# A nanobody against a vacuolar ATPase F subunit

A lone arginine stands out at this site, the only positively charged residue among several glutamates and a stretch of largely nonpolar strand. It belongs to our target, the F subunit of a vacuolar H+-transporting two-sector ATPase from Pseudomonadota.

Target sequence, possibly a single domain: MQAVAFIGDELSATGFRLAGAAVFIVPPSEAGEALETARAESELVLIAAAHARTVSADLLDEALRSVRPLTVVVEDVLSRQPPPDLELEMRRALGVEIA

Starting nanobody: EVQLVESGGGLVQPGGSLRLSCAASGRIRFLGIMAWFRQAPGQEREFVAGILWSDDELLYADSVRGRFTNSRDNSKNTLYLQMNSLRAEDTAVYYCAASKYIVNLGFNSDESYNYWGQGTLVTVSS

Backbone model:
Amino acid sequence: MQAVAFIGDELSATGFRLAGAAVFIVPPSEAGEALETARAESELVLIAAAHARTVSADLLDEALRSVRPLTVVVEDVLSRQPPPDLELEMRRALGVEIA
Amino acid sequence: EVQLVESGGGLVQPGGSLRLSCAASGRIRFLGIMAWFRQAPGQEREFVAGILWSDDELLYADSVRGRFTNSRDNSKNTLYLQMNSLRAEDTAVYYCAASKYIVNLGFNSDESYNYWGQGTLVTVSS
Repeated sequence: MQAVAFIGDELSATGFRLAGAAVFIVPPSEAGEALETARAESELVLIAAAHARTVSADLLDEALRSVRPLTVVVEDVLSRQPPPDLELEMRRALGVEIA
Repeated sequence: EVQLVESGGGLVQPGGSLRLSCAASGRIRFLGIMAWFRQAPGQEREFVAGILWSDDELLYADSVRGRFTNSRDNSKNTLYLQMNSLRAEDTAVYYCAASKYIVNLGFNSDESYNYWGQGTLVTVSS
């Protein structure tokens, strides 16, 4: 069981991998299978927007409505920082209090 | 799911060479990492060599660096381990392992791998 998983391309995954996340480096066409696997193995799943767009609406809806694991769509990694609400959820999943 | 089948094990003299193969089959649309582990009698299973699937980064245990080489066939989901300059202490059952994701810390821990082969025996003996 992993605390955080990230699904995206290689460039986007680099920072998450260094921060200790389990990373699924996949093309968008494989995002659905990666999402299913990540949800079974992780408490928090982050999925890049480009990848989320290719996931079936049913699977994505189920993932986004679930409270365990939490699934969050993240903006393109080159767009700087995650939204504030995402940062809070990552800190909860990793057991880190916001300082 | 993913199934892994090792082959190529056998009896070899010290200083000799063997090439192990690991064929992956099943639902293999992507992989994060594949690796070789080995277990000698009475010992814990230990990491030997690995390859990150996205960029072909090669990882080796210190005990085999320079003697063993990982490679893969790009047209097949097959991992190869070329073992040269074999020593008696290389005698073990060699296992192929895989995971669909990558964790920087723990690539050398068997707990990081979800799929395992049944193993192939390598015996290095005079």

Every structure and outcome here was predicted by a model, and none was measured. Numbering is sequential along each chain, with no antibody scheme applied. Each trial made one substitution in the binder and was compared with the baseline, the best design up to that point.

## Trial 1: I102E

We begin in CDR3 with I102E, which was predicted to be strongly deleterious. The binder's Ile102 had rested against target Arg17, with a backbone hydrogen bond to target Val23. Glutamate might seem a natural partner for arginine, but the model could not place this variant reliably.

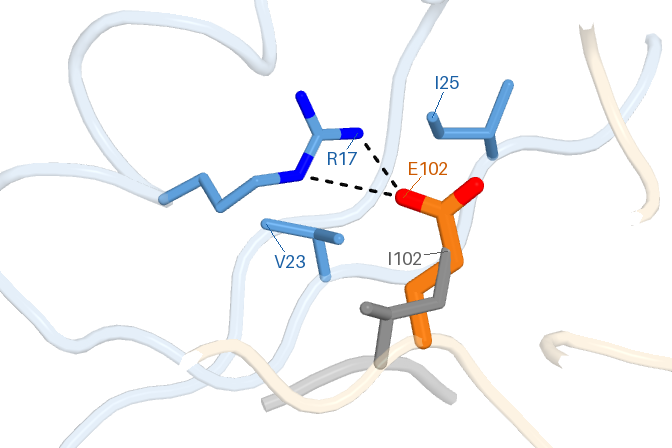
I102E near target Arg17, Val23 and Ile25, with the old side chain gray, the new one orange and the target's residues blue. Here and below, any dashes link polar atoms that lie close in one sampled model; the text goes by what most predictions agree on, which may be fewer bonds.

## Trial 2: I102S

I102S scored far below the baseline, again without a dependable pose. Serine is small and uncharged, so charge alone could not account for both results. The loss of isoleucine's nonpolar bulk beside target Arg17 was a likelier common cause.

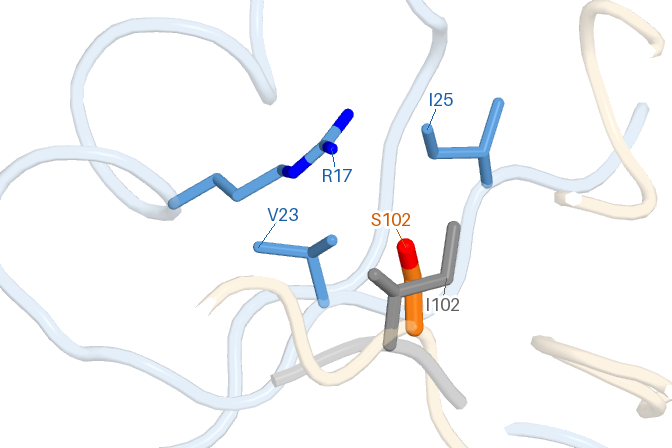
I102S laid onto the earlier design's pose, with target Arg17, Val23 and Ile25.

## Trial 3: R29S

R29S, in CDR1, was predicted to be neutral and was not kept. Arginine's salt bridge to target Glu30 gave way to a hydrogen bond from serine, and the binder's Phe30 also came to touch that glutamate. The charge at position 29 appeared dispensable.

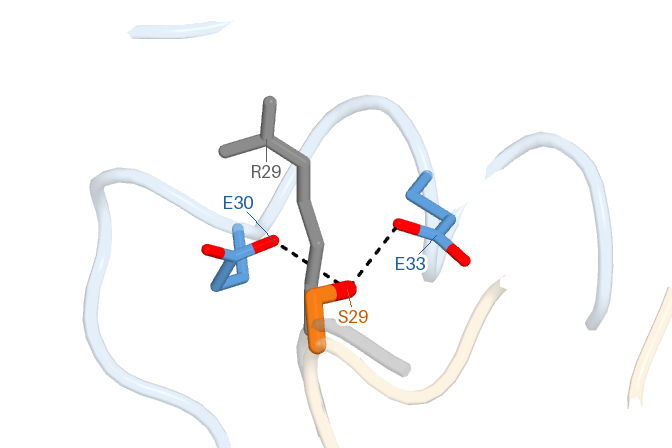
R29S beside target Glu30 and Glu33.

## Trial 4: Y101I

With Y101I, the design came out far behind in the prediction. The tyrosine in CDR3 had lain against target Gln2, Ala22 and Phe24, a surface that a branched side chain probably covers less well than a flat ring. The variant's placement was too uncertain to check that idea.

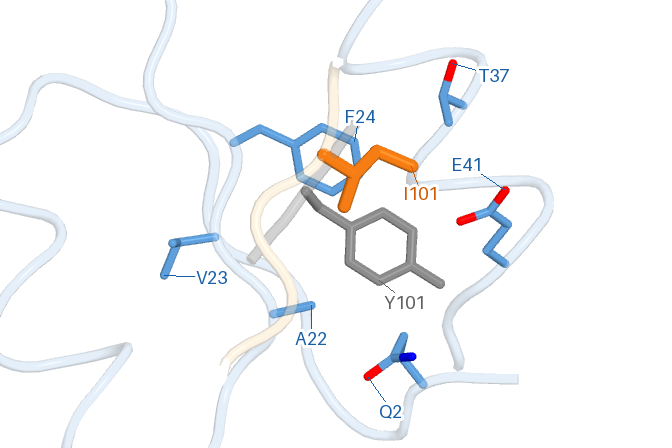
Y101I among target Gln2, Ala22, Val23, Phe24, Thr37 and Glu41.

## Trial 5: I102V

I102V was less likely to bind, by the model, though the drop was milder than with glutamate or serine. Valine keeps isoleucine's branched, nonpolar character with one carbon fewer, yet it too left the pose unresolved. Both size and hydrophobicity seemed to matter beside target Arg17.

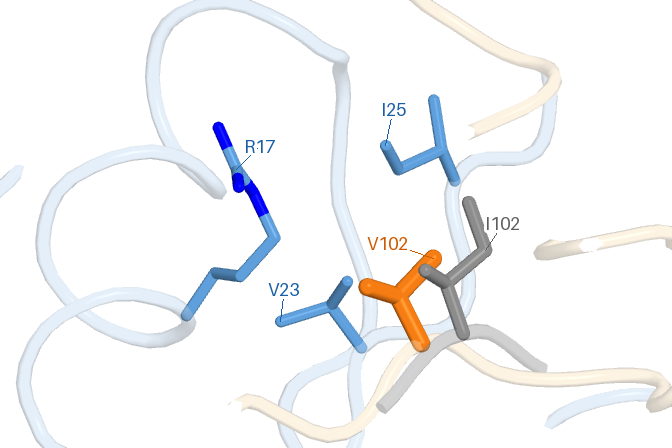
I102V with target Arg17, Val23 and Ile25.

## Trial 6: V103I

One position along, V103I scored below the baseline. The binder's valine had sat against target Ala22, and the isoleucine variant found no convincing placement. The extra carbon may have crowded a close fit.

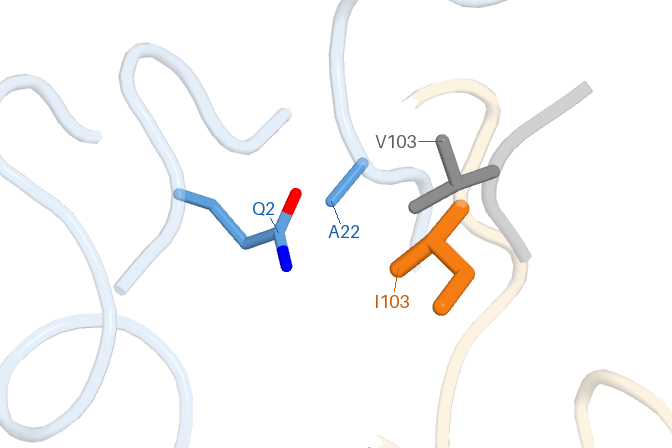
V103I next to target Gln2 and Ala22.

## Trial 7: F30L

F30L, in CDR1, was predicted to be deleterious. The phenylalanine had spanned target Phe24, Val26, Glu33 and Ala34, where a strand meets a helix. Leucine is smaller and not aromatic, so it may have filled that space poorly, although the model offered no trustworthy pose to inspect.

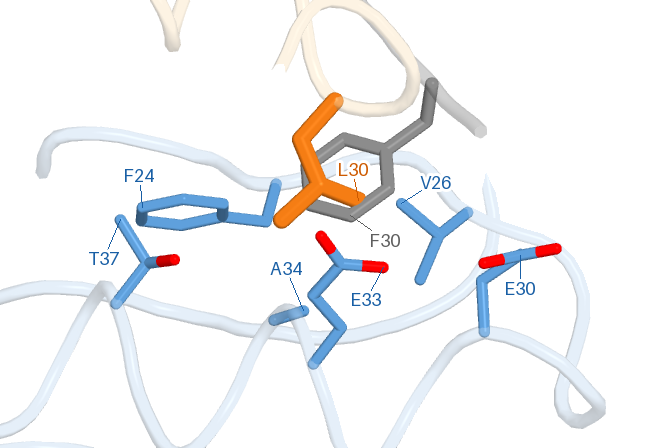
F30L near target Phe24, Val26, Glu30, Glu33, Ala34 and Thr37.

## Trial 8: S54H

With S54H, in CDR2, the modelled interaction got much stronger, and this design became the baseline. Serine had touched only target Ile25. Histidine kept that contact and reached target Glu10, while the binder's Phe30 gained contact with target Glu30. A larger, polar ring plausibly suited a spot bordered by both a hydrocarbon side chain and a carboxylate.

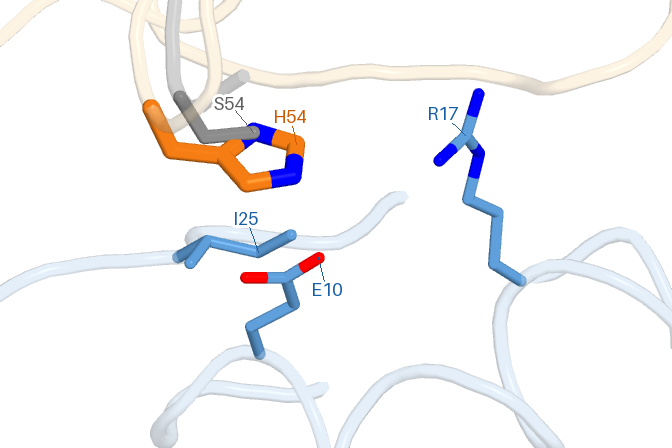
S54H with target Glu10, Arg17 and Ile25.

## Trial 9: N114H

N114H, late in CDR3, came out ahead in the prediction and was carried forward alongside His54. Asparagine had only grazed target Glu41, whereas histidine formed a hydrogen bond with it.

Other contacts shifted too. The binder's His54 gained a hydrogen bond to target Glu10, and its Lys100 met target Thr37. In CDR1, Phe30 traded target Phe24 for Pro27, and Arg29 drew away from target Glu30 and Glu33. The benefit may therefore have come partly from a wider resettling.

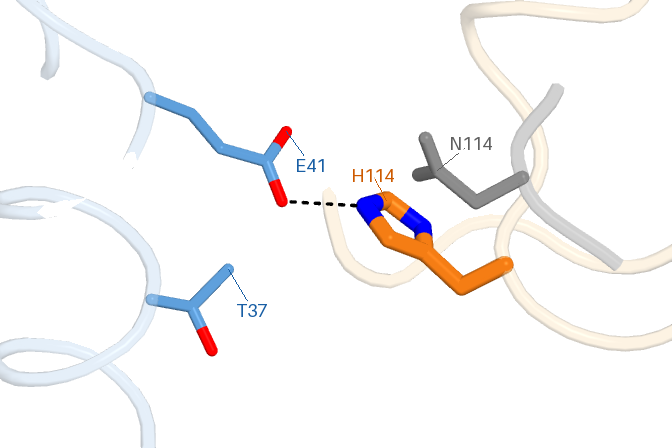
N114H beside target Thr37 and Glu41.

## Trial 10: I102E

I102E, now made in the design carrying both histidines, scored below the baseline. Here the glutamate did form a salt bridge with target Arg17. It kept the backbone hydrogen bond to target Val23 but lost isoleucine's packing against that residue.

Meanwhile, the binder's Glu57 lost its own salt bridge to Arg17, and His54 parted from target Glu10. The new charge seems to have displaced an existing partner while giving up nonpolar contact.

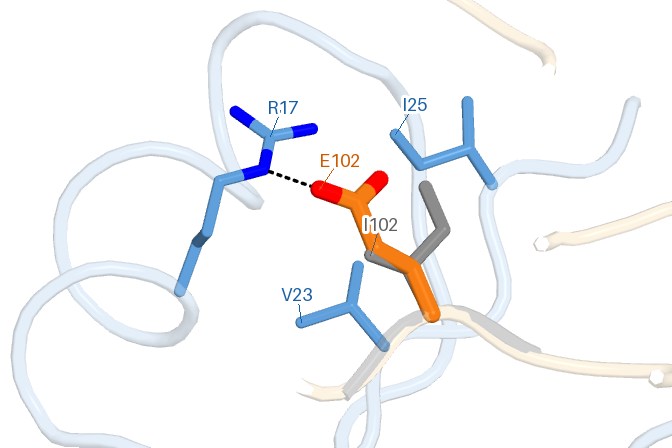
I102E in the later design, with target Arg17, Val23 and Ile25.

## Trial 11: N104I

The modelled interaction got weaker with N104I, in CDR3. Asparagine had hydrogen-bonded to both the backbone and the side chain of target Arg17, which isoleucine could merely lean against. Both binder histidines also lost their hydrogen bonds. A salt bridge from binder Lys100 to target Glu41 and a contact from binder Leu105 to target Gly20 appeared, but evidently did not compensate.

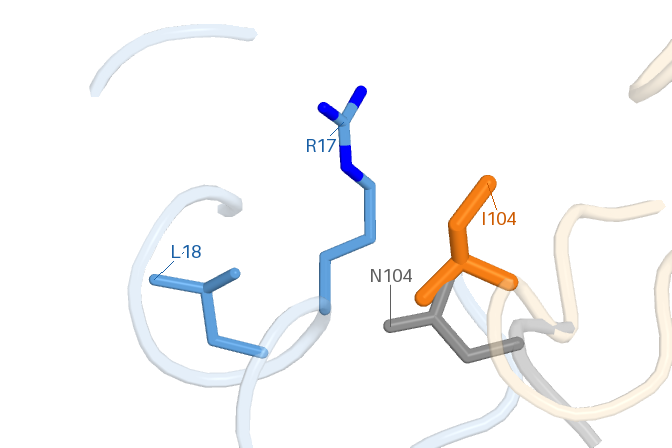
N104I near target Arg17 and Leu18.

## Trial 12: R27H

Back in CDR1, R27H scored about level with the baseline, which stayed in place. The binder's arginine had formed salt bridges with target Glu30 and Glu33. Histidine offered a hydrogen bond to Glu30 instead, suggesting that those bridges were not essential.

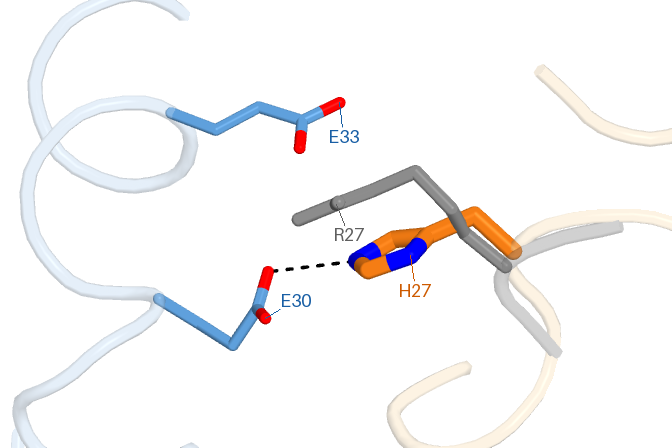
R27H facing target Glu30 and Glu33.

## Trial 13: R27M

R27M came out far behind in the prediction. Methionine gave up the salt bridges to target Glu30 and Glu33 and made no lasting contact in their place. A nonpolar side chain may be a poor neighbour for this acidic patch.

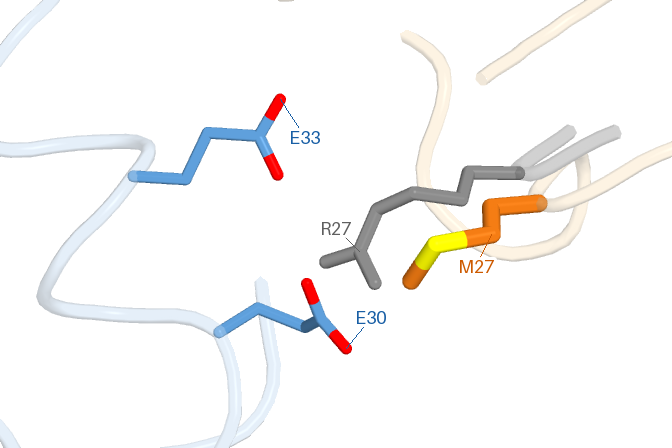
R27M with target Glu30 and Glu33.

## Trial 14: N104S

N104S was predicted to be neutral, so asparagine remained. Serine lost the other contacts with target Arg17 but preserved the hydrogen bond to its backbone. Since isoleucine had lacked that bond and fallen behind, it looked like the important feature of position 104.

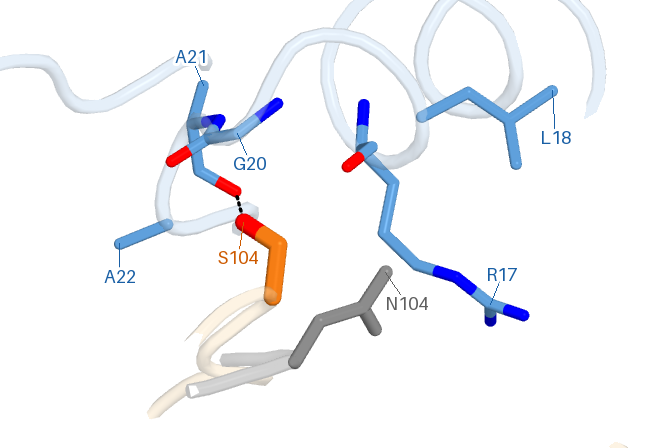
N104S near target Arg17, Leu18, Gly20, Ala21 and Ala22.

## Trial 15: Y101F

Y101F made the design much less likely to bind, by the model. In this baseline, the tyrosine hydrogen-bonded to target Glu41. Phenylalanine still touched target Gln2, Ala22, Phe24 and Glu41, but had no hydroxyl to make that bond. The binder's His54 also lost its hydrogen bond to target Glu10. The ring alone was apparently not enough.

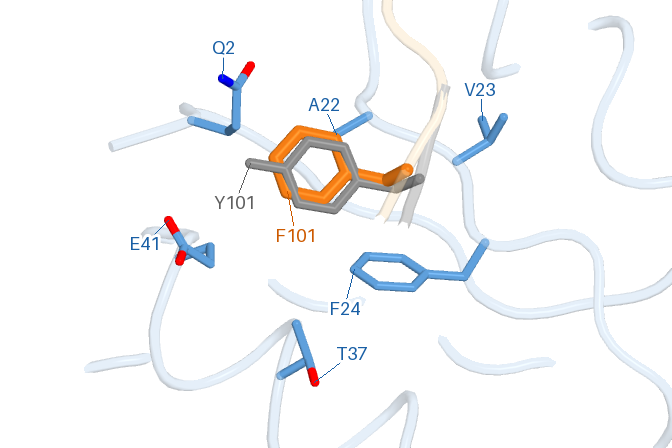
Y101F among target Gln2, Ala22, Val23, Phe24, Thr37 and Glu41.

## Trial 16: R27N

R27N left the prediction essentially unchanged and was not adopted. Asparagine lost the salt bridges and scarcely brushed target Glu30, so the contacts do not explain why it fared so differently from methionine. Polarity itself may be what this position needs.

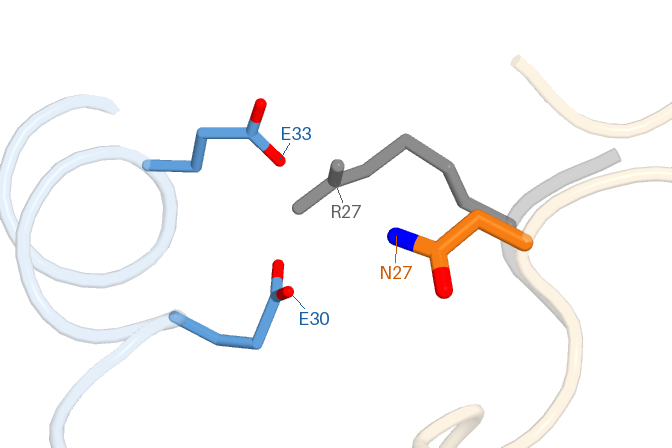
R27N beside target Glu30 and Glu33.

## What the target wants

The best design carried S54H and N114H. It scored far above the starting nanobody, with a moderately confident predicted interface.

Final sequence: EVQLVESGGGLVQPGGSLRLSCAASGRIRFLGIMAWFRQAPGQEREFVAGILWHDDELLYADSVRGRFTNSRDNSKNTLYLQMNSLRAEDTAVYYCAASKYIVNLGFNSDESYHYWGQGTLVTVSS

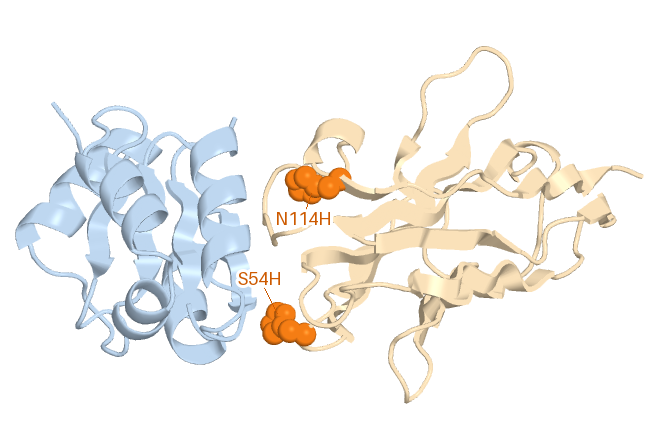
The final complex, with the target pale blue, the binder pale orange and the side chains that differ from the start as orange spheres.

The predictions favored a closely fitted CDR3 along the target's strand. That meant Tyr101, with its ring on target Phe24 and its hydroxyl to Glu41; Ile102, against target Arg17 and Val23; and the compact Val103, against target Ala22. At binder position 104, asparagine or serine could hydrogen-bond to the backbone of Arg17.

Around that core, the model preferred histidines at binder positions 54 and 114, reaching target Glu10 and Glu41. In CDR1 it favored phenylalanine over leucine at position 30 and accepted the polar replacements tried at 27 and 29.

The predictions argued against shrinking Ile102, enlarging Val103, removing the hydroxyl of Tyr101, or putting nonpolar side chains at binder positions 27 and 104. They also disfavored glutamate at 102, even when it paired with target Arg17, which already had a partner in the binder's Glu57.